# Refining a Nanobody Against a Metagenomic Tail Protein

The target is a tail protein known from metagenomes; the sequence shown may be one domain of it.

Target sequence: MSPYSRETTKSIAAENTFSDKMKLHGKFVFRLRGTWSATVVLQRSEDEGTTWDDVDSYAANTVLVGEEIERGIYYRFGVKTGGYTSGTVAGRLSQ

Starting nanobody, the binder: QVQLQESGGGLVQPGGSLRLSCAASGTILIGNTNGWYRQAPGKERELVASILGGSLFLYAESVEGRFTISRDNVKNTLYLQMNSLKPEDTAMYYCRDIDTNSWGQGTQVTVSS

Predicted complex (target, then binder):
């Protein structure tokens, strides 16, 4: 299994559902698509996925360009317990 | 308490530039996550740009390459430099400090011929 991935994707149709974690540094893209009602969080970890901090939350389709300056940082996205209402979120993190 | 005060909005022609400022009191912006959001009439508020700590910069794809977020730690002020403005950038722009969940009152940006 590669320790460094070019993308992670997830189709989310339930609460408490997250993408696989992705180690990334430099420029990246976060994209949400689909027809859905939910609160999606982008999360960042400084301890290799042991604990996660929320970066922000999103309630609609979005395309963001980010830049992570620090090395050793992991990202994931998902829907927390209580954050799902309906539909399917098609999410993607890439670089 | 925490107060955020936006300024620098106005009317500008397409292709023009504006620089928004957000002066903060009651919190220190350096080390926090803070950013700019906008809301156009009939639409939901959306992220324009943010800085997390000092390590992460985020931009809406629609503004990437045209807008630049920055902050001045001495003045405790967050900035948004907006270049190559388009009519679709017309909105009320809000400053937010996420760590304290504080919002400014907003400053209007109107891009029109």
């Amino acid at each position: 299994m590669s320790p460094y991935s070019r993308e992670t994707t997830k189709s989310i149709a339930a609460e408490n559902t997250f993408s696989d974690k992705m180690k990334l540094h430099g420029k990246f893209v976060f994209r949400l698509r689909g027809t859905w009602s939910a609160t999606v969080v982008l999360q960042r970890s400084e301890d290799e996925g042991t604990t996660w901090d929320d970066v922000d939350s999103y309630a609609a389709n979005t395309v963001l360009v980010g830049e992570e300056i620090e090395r050793g940082i992991y990202y994931r996205f998902g829907v927390k317990t209580g954050g799902y209402t309906s539909g399917t979120v098609a999410g993607r993190l890439s670089q | 308490q925490v107060q955020l005060q936006e300024s620098g909005g106005g009317l500008v022609q397409p292709g023009g530039s504006l620089r928004l400022s957000c002066a903060a009191s009651g919190t220190i912006l350096i080390g926090n996550t803070n950013g700019w959001y906008r809301q156009a009439p009939g639409k939901e508020r959306e992220l324009v740009a943010s800085i997390l700590g000092g390590s992460l910069f985020l931009y809406a794809e629609s503004v990437e390459g045209r807008f630049t977020i920055s902050r001045d730690n001495v003045k405790n002020t967050l900035y948004l430099q907006m270049n190559s403005l388009k009519p679709e950038d017309t909105a009320m722009y809000y400053c937010r400090d996420i760590d304290t969940n504080s919002w400014g009152q907003g400053t209007q940006v109107t891009v029109s011929s």

Both chains are numbered sequentially from their first residue. All structures and binding effects described here were computed, not observed in an experiment.

## The middle of CDR2 and the CDR3 arginine

Trial 1 made the change L56R in CDR2 of the binder. It was predicted to be very harmful, so the starting design remained the best design so far. Binder L56 had packed against F28, V55 and Y75 of the target, a largely hydrophobic surface. In the model, R56 kept Y75 but lost F28 and V55, and lay against target R44 and E68 instead. The likely reason is charge: arginine gave up apolar contacts and brought a second positive group close to R44. Its new contact with the acidic E68 did not appear to make up for that.

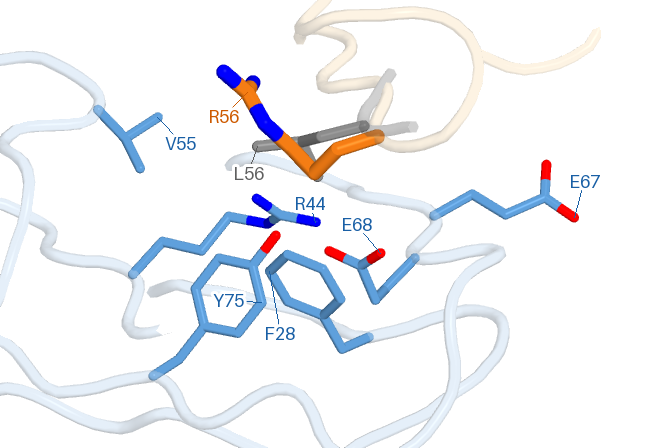
Close-up of L56R, with the old side chain in gray, the new one in orange and target residues F28, R44, V55, E67, E68 and Y75 in blue. The close-ups each come from a single predicted structure, whose polar contacts are dashed; a bond that most other predictions lack is treated as absent in the text.

Trial 2 made the change R96Y in CDR3 of the binder. The variant was less likely to bind, by the model, and was not carried forward. Binder R96 had formed a salt bridge with D56 of the target, pairing a positive side chain with a negative one. Y96 held no lasting contact with the target. Elsewhere, binder S55 gained a hydrogen bond to target E68, but the overall prediction was still worse. Tyrosine is neutral at ordinary pH and cannot replace the lost charge pairing, which probably accounts for the result.

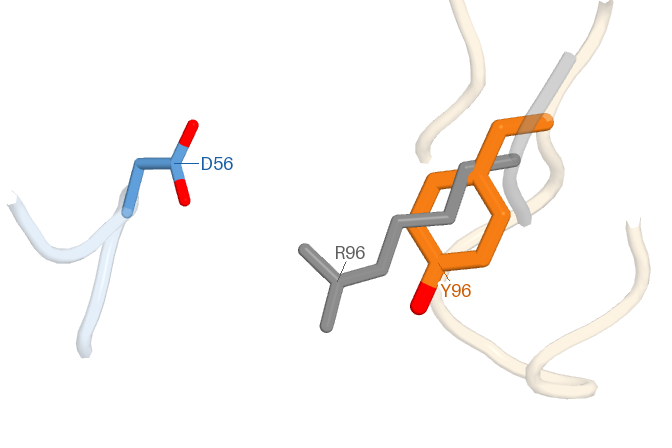
Close-up of R96Y in the binder, with target residue D56.

## Along CDR2, from position 52 to position 58

Trial 3 made the change S55G, next to L56 in the binder. Predicted affinity decreased greatly, and S55 was kept. The contacts do not explain this. Before and after the change, the backbone of binder residue 55 formed a hydrogen bond with the backbone of target I69. Glycine lacks a side chain and leaves the chain more flexible, which may have made the loop harder to hold in place, but the modelled contacts do not show this directly.

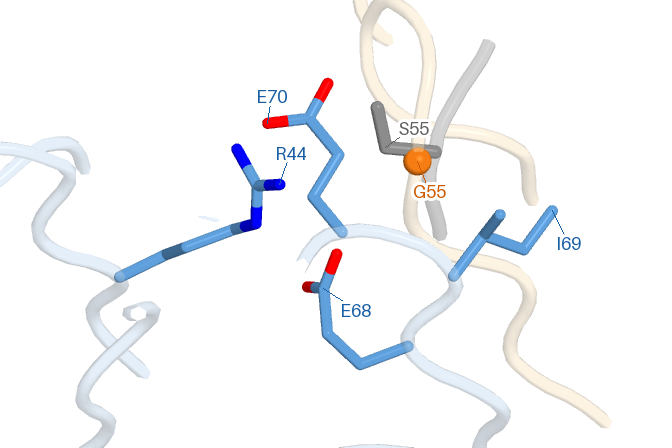
Close-up of S55G in the binder, with target residues R44, E68, I69 and E70.

Trial 4 made the change L58A, two residues beyond L56 in the binder. Predicted binding was much weaker, so the best design so far stayed as it was. Binder L58 had packed against F28 of the target, placing one hydrophobic side chain against another. For A58, the model gave no placement reliable enough to interpret. Alanine is also apolar but much smaller, so the loss of hydrophobic surface facing F28 is a reasonable explanation.

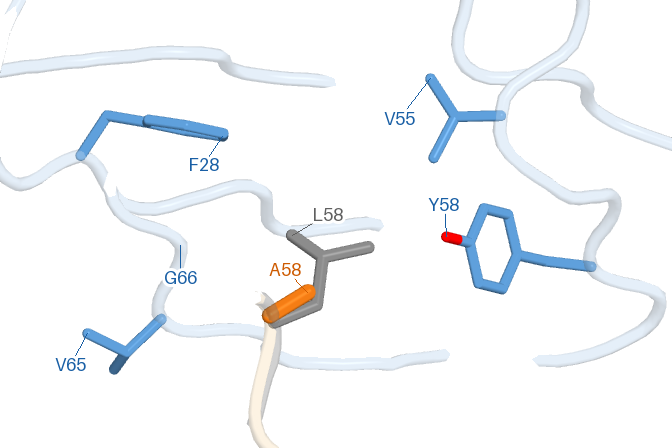
Close-up of L58A in the binder, with target residues F28, V55, Y58, V65 and G66.

Trial 5 made the change S55Y, returning to the position where glycine had been tried. This was a better predicted binder, and S55Y was carried forward into the best design so far. The backbone hydrogen bond between binder residue 55 and target I69 was retained. What was new was the side chain: the small serine had made no listed contact of its own in the starting design, whereas Y55 packed against E70 of the target. The gain plausibly came from the larger, aromatic side chain covering more of the target beside a backbone bond that was already in place.

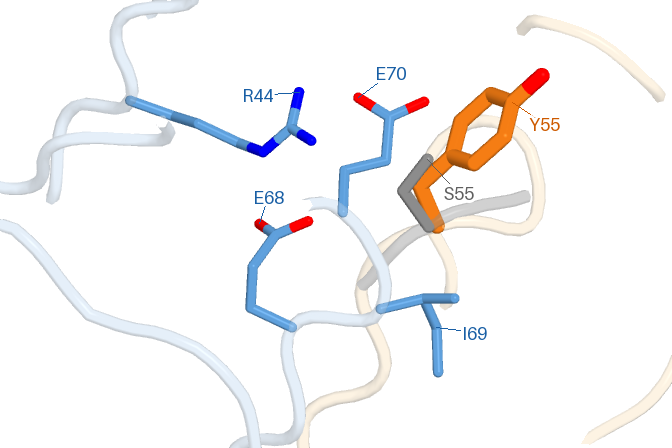
Close-up of S55Y in the binder, with target residues R44, E68, I69 and E70.

Trial 6 made the change L52S, near the start of CDR2 in the binder, on the design that already carried S55Y. The change was predicted to be helpful, and it too was carried forward. In the starting design, L52 had packed against V55 of the target, but in the design with Y55 it made only a slight contact with target R44. S52 made an equally slight contact with V55. Such small contacts do not account for the improvement. One possibility is that a small polar side chain suits this sparsely contacted spot better than a larger hydrophobic one, but this remains tentative.

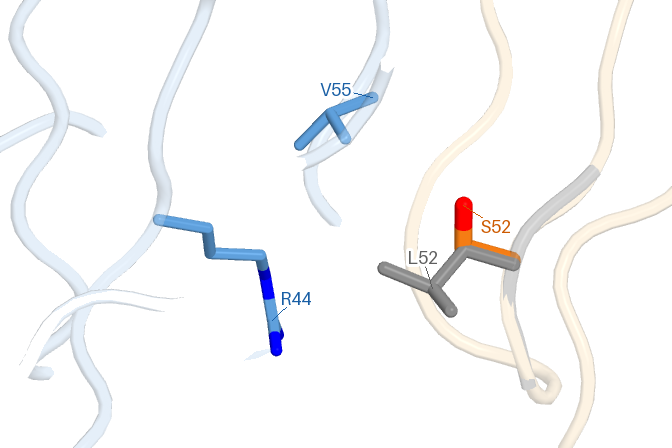
Close-up of L52S in the binder, with target residues R44 and V55.

Trial 7 made the change L56R again, now on the design carrying S55Y and L52S. The model again judged the variant far less likely to bind, and L56 was retained. Before the change, L56 still packed against F28, V55 and Y75 of the target. This time the model could not place R56 with confidence, so no new contacts can be described. The result still fits the earlier inference that a charged side chain is poorly suited to this hydrophobic patch, even with different neighbors at positions 52 and 55.

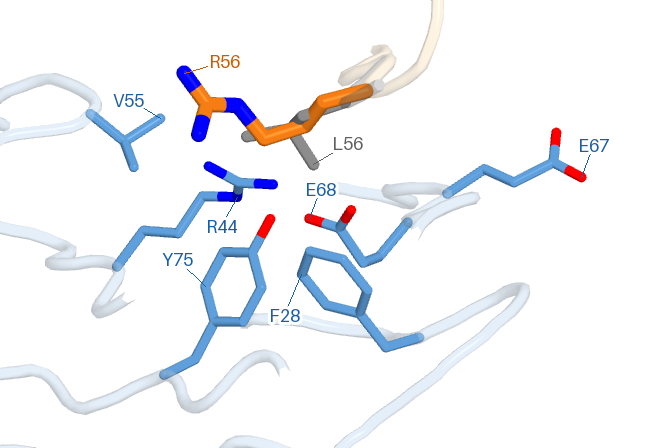
Close-up of L56R in the binder carrying S55Y and L52S, with target residues F28, R44, V55, E67, E68 and Y75.

## Backbone pairing between CDR2 and the target

Trial 8 made the change Y59R, near the end of CDR2 in the binder. It was predicted to be essentially harmless, with no clear gain, so Y59 stayed in the best design so far. The backbone of residue 59 bonded to the backbone of target V65 with either side chain. R59 also packed against V65, but its positive charge came close to that of target K27. The added packing and the unfavorable charge may have roughly offset each other, while the backbone bond was unchanged.

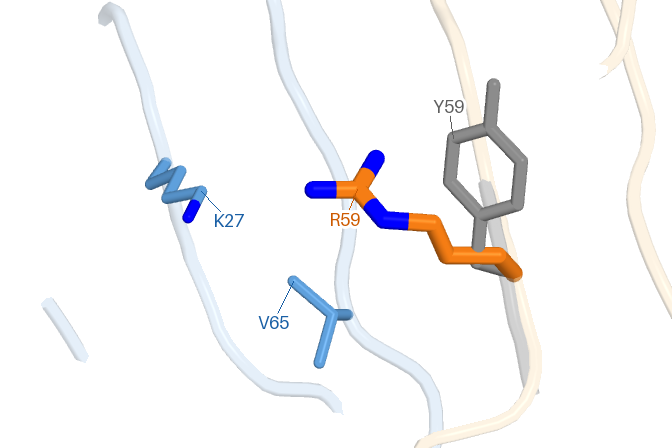
Close-up of Y59R in the binder, with target residues K27 and V65.

Trial 9 made the change Y55Q. The result was a poorer predicted binder, and Y55 was kept. In the best design so far, Y55 packed against both R44 and E70 of the target, alongside its backbone bond to I69. Q55 kept the backbone bond but lost both side-chain contacts. Glutamine is polar and has no aromatic ring, so it probably could not supply the same packing surface. Here the backbone bond alone was not enough to preserve the prediction.

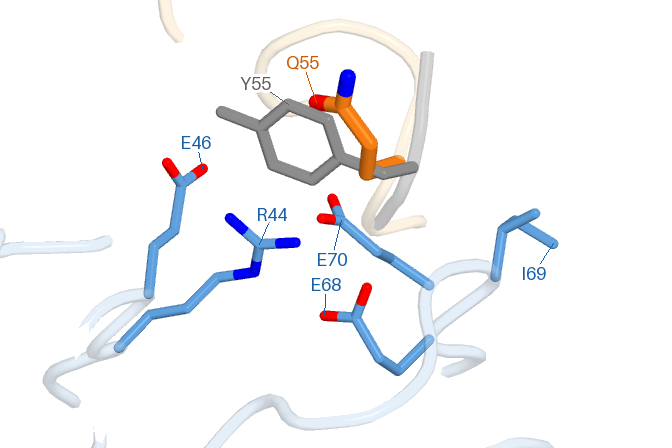
Close-up of Y55Q in the binder, with target residues R44, E46, E68, I69 and E70.

Trial 10 made the change F57G, between L56 and L58 in the binder. Predicted affinity fell sharply, and F57 was retained. Its backbone had formed a hydrogen bond with the backbone of target E67, while its aromatic side chain packed against target I69. With G57, the model offered no dependable placement for the residue. Glycine removes the entire hydrophobic side chain, so losing the packing against I69 is a likely part of the cause.

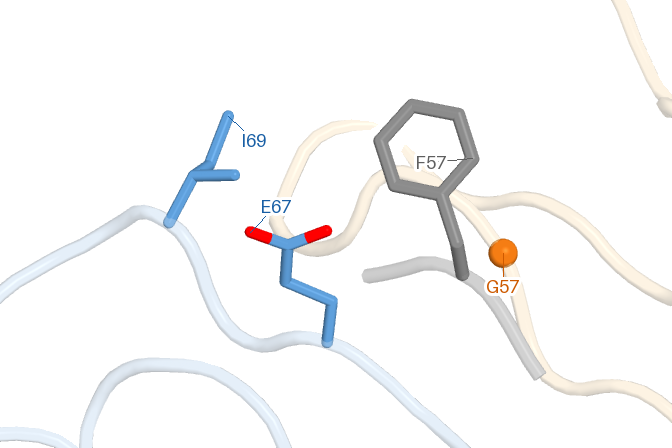
Close-up of F57G in the binder, with target residues E67 and I69.

## CDR3 facing the target's D56

Trial 11 made the change R96P in CDR3 of the binder. It was predicted to be strongly harmful, and R96 stayed in place. As with tyrosine earlier, the salt bridge to target D56 disappeared, and P96 made no lasting contact with the target. Proline has no charge to offer D56, which is consistent with both results at this position. The contacts do not show why proline fared worse relative to its parent than tyrosine had.

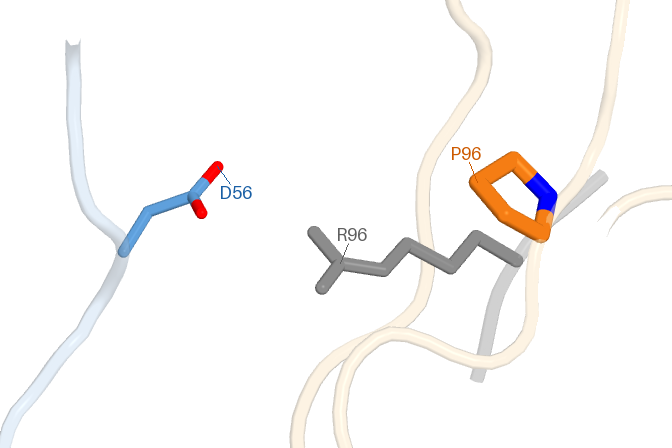
Close-up of R96P in the binder, with target residue D56.

## Side-chain shape at positions 55 and 56

Trial 12 made the change L56I. Despite the similarity of the two residues, predicted binding was far weaker, and L56 was kept. Leucine had packed against F28, V55 and Y75 of the target; isoleucine had no reliably modelled position. Both side chains are hydrophobic and equal in atom count, but they branch at different points. Shape may therefore matter here as well as hydrophobicity, though without a clear placement the contacts cannot confirm it.

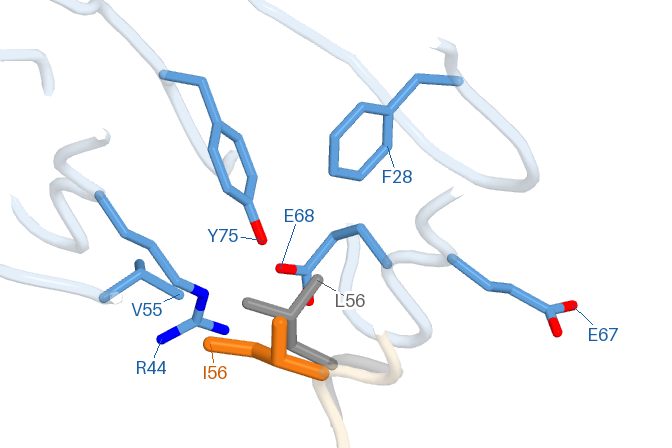
Close-up of L56I in the binder, with target residues F28, R44, V55, E67, E68 and Y75.

Trial 13 made the change Y55L. The variant was less likely to bind, by the model, so tyrosine remained at position 55. L55 kept the backbone bond to target I69 and still packed against E70, but it lost the contact with R44. Leucine is smaller than tyrosine and not aromatic, so it probably covered less of this part of the target. Keeping some of the packing did not keep the predicted benefit.

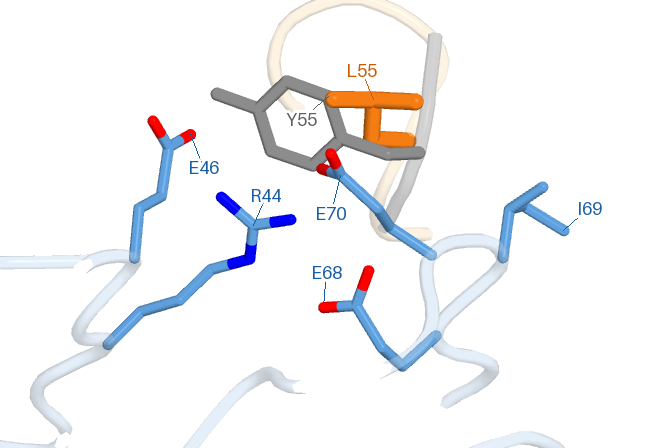
Close-up of Y55L in the binder, with target residues R44, E46, E68, I69 and E70.

Trial 14 made the change L56Y. This was a much poorer predicted binder, and the best design so far did not change. Y56 kept its packing against V55 of the target but lost F28 and Y75, touching R44 and E68 instead. The neighboring Y55 of the binder also lost its packing against R44. A bulkier aromatic side chain with a polar hydroxyl probably did not fit where leucine had, and its presence coincided with poorer packing next door.

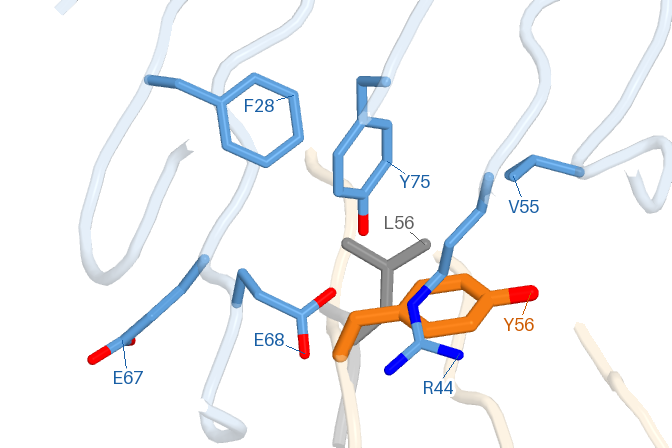
Close-up of L56Y in the binder, with target residues F28, R44, V55, E67, E68 and Y75.

## CDR1 near the target's V55

Trial 15 made the change T33V in CDR1 of the binder. Predicted affinity decreased, and T33 was retained. T33 had made only a slight contact with V55 of the target, and V33 made no lasting one. The two side chains are similar in size, but valine lacks threonine's polar hydroxyl. The lost contact was too small to explain the result with any confidence.

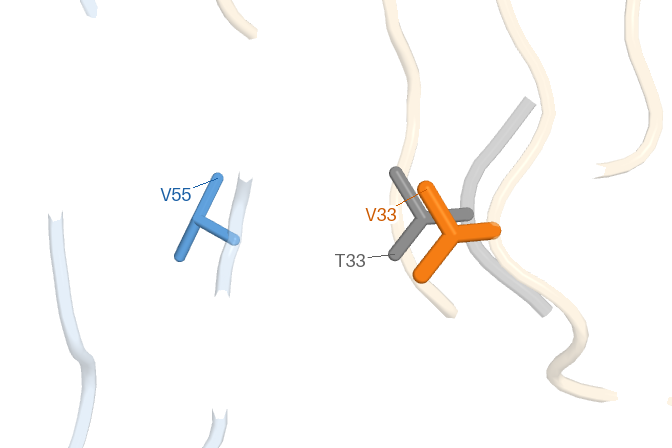
Close-up of T33V in the binder, with target residue V55.

## CDR2 and the target's hydrophobic surface

Trial 16 made the change L58A again, now with Y55 and S52 in the binder. It was once more predicted to be very harmful, and L58 was kept. L58 had packed against target F28. A58 could be placed this time, but it made only light contact with L64, V65 and G66 of the target. Those contacts did not make up for the loss of F28, in keeping with the idea that alanine is too small here.

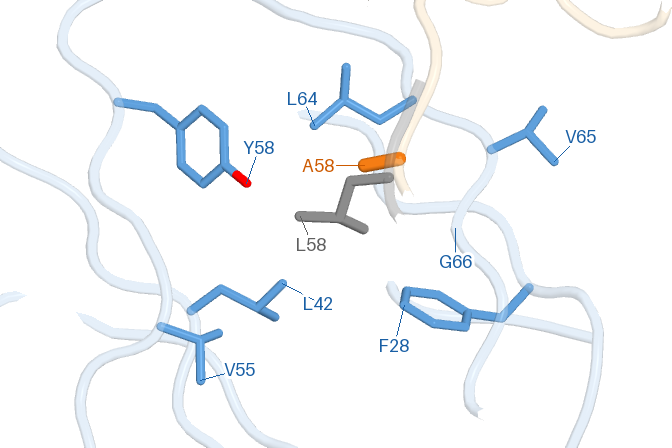
Close-up of L58A in the binder carrying S55Y and L52S, with target residues F28, L42, V55, Y58, L64, V65 and G66.

Trial 17 made the change L56M. By the model, the variant was far less likely to bind, and L56 was retained. M56 still packed against V55 of the target but no longer against F28 or Y75. Methionine is largely hydrophobic, yet its longer, unbranched side chain probably did not cover the patch as leucine did.

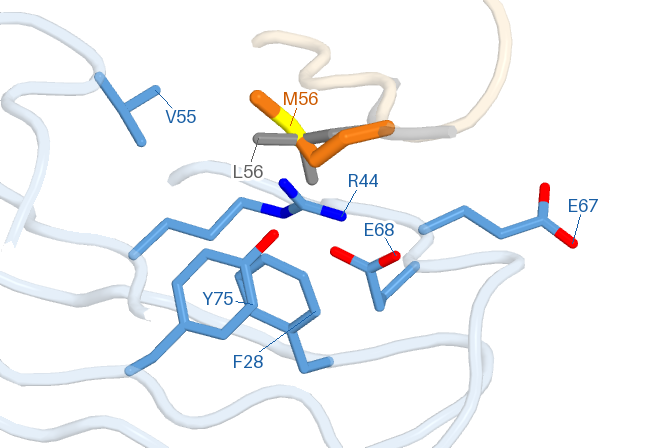
Close-up of L56M in the binder, with target residues F28, R44, V55, E67, E68 and Y75.

## The resulting design

The best design overall differed from the start by two changes, S55Y and L52S, and was a better predicted binder than the starting nanobody: QVQLQESGGGLVQPGGSLRLSCAASGTILIGNTNGWYRQAPGKERELVASISGGYLFLYAESVEGRFTISRDNVKNTLYLQMNSLKPEDTAMYYCRDIDTNSWGQGTQVTVSS

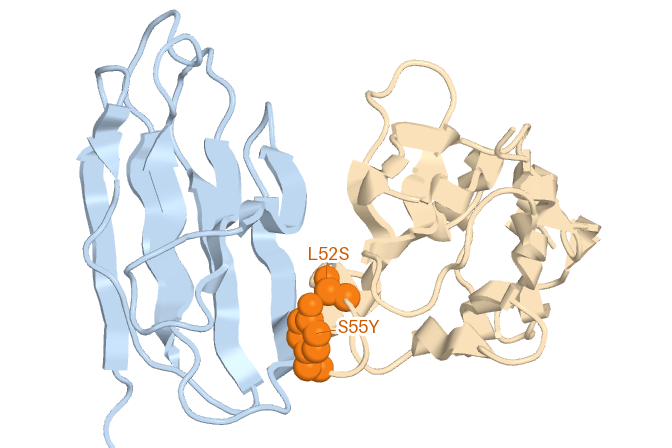
The whole final complex, with the target in pale blue, the binder in pale orange and the changed side chains at positions 55 and 52 as orange spheres.

## What this target wants from a binder

The predictions favor a binder whose CDR2 combines backbone pairing with well-fitted side chains. In the final model, the backbones of binder residues 55, 57 and 59 bond to those of target I69, E67 and V65. That pairing is not sufficient by itself: glycine, glutamine and leucine at position 55 each kept the bond to I69, yet each was predicted to be worse than the residue it replaced.

Position 56 favors leucine, facing F28, V55 and Y75 of the target. Arginine, isoleucine, tyrosine and methionine were all much worse by prediction, so being hydrophobic is not enough. Position 58 favors a side chain larger than alanine against F28, and leucine served in both backgrounds. At position 57, the aromatic phenylalanine was favored over glycine, the only alternative tried.

Position 55 favors tyrosine, which can pack against R44 and E70 of the target. Position 96 favors arginine, whose positive charge pairs with target D56; neither neutral replacement held that contact. Position 59 seems more tolerant, since arginine did about as well as tyrosine. Serine at position 52 and threonine at position 33 were favored over the single alternatives compared, but the contacts give no firm reason for either.

In the framework, the final model also shows binder Y37 bonding to D56, L47 packing against L64, E61 pairing with V63 and E64 forming a salt bridge with K27. None of these was varied, so their importance remains untested. For further designs, the predictions advise against placing a positive charge on the patch around F28, V55 and Y75, shrinking the side chains at positions 57 and 58, or giving up the charge pairing with D56.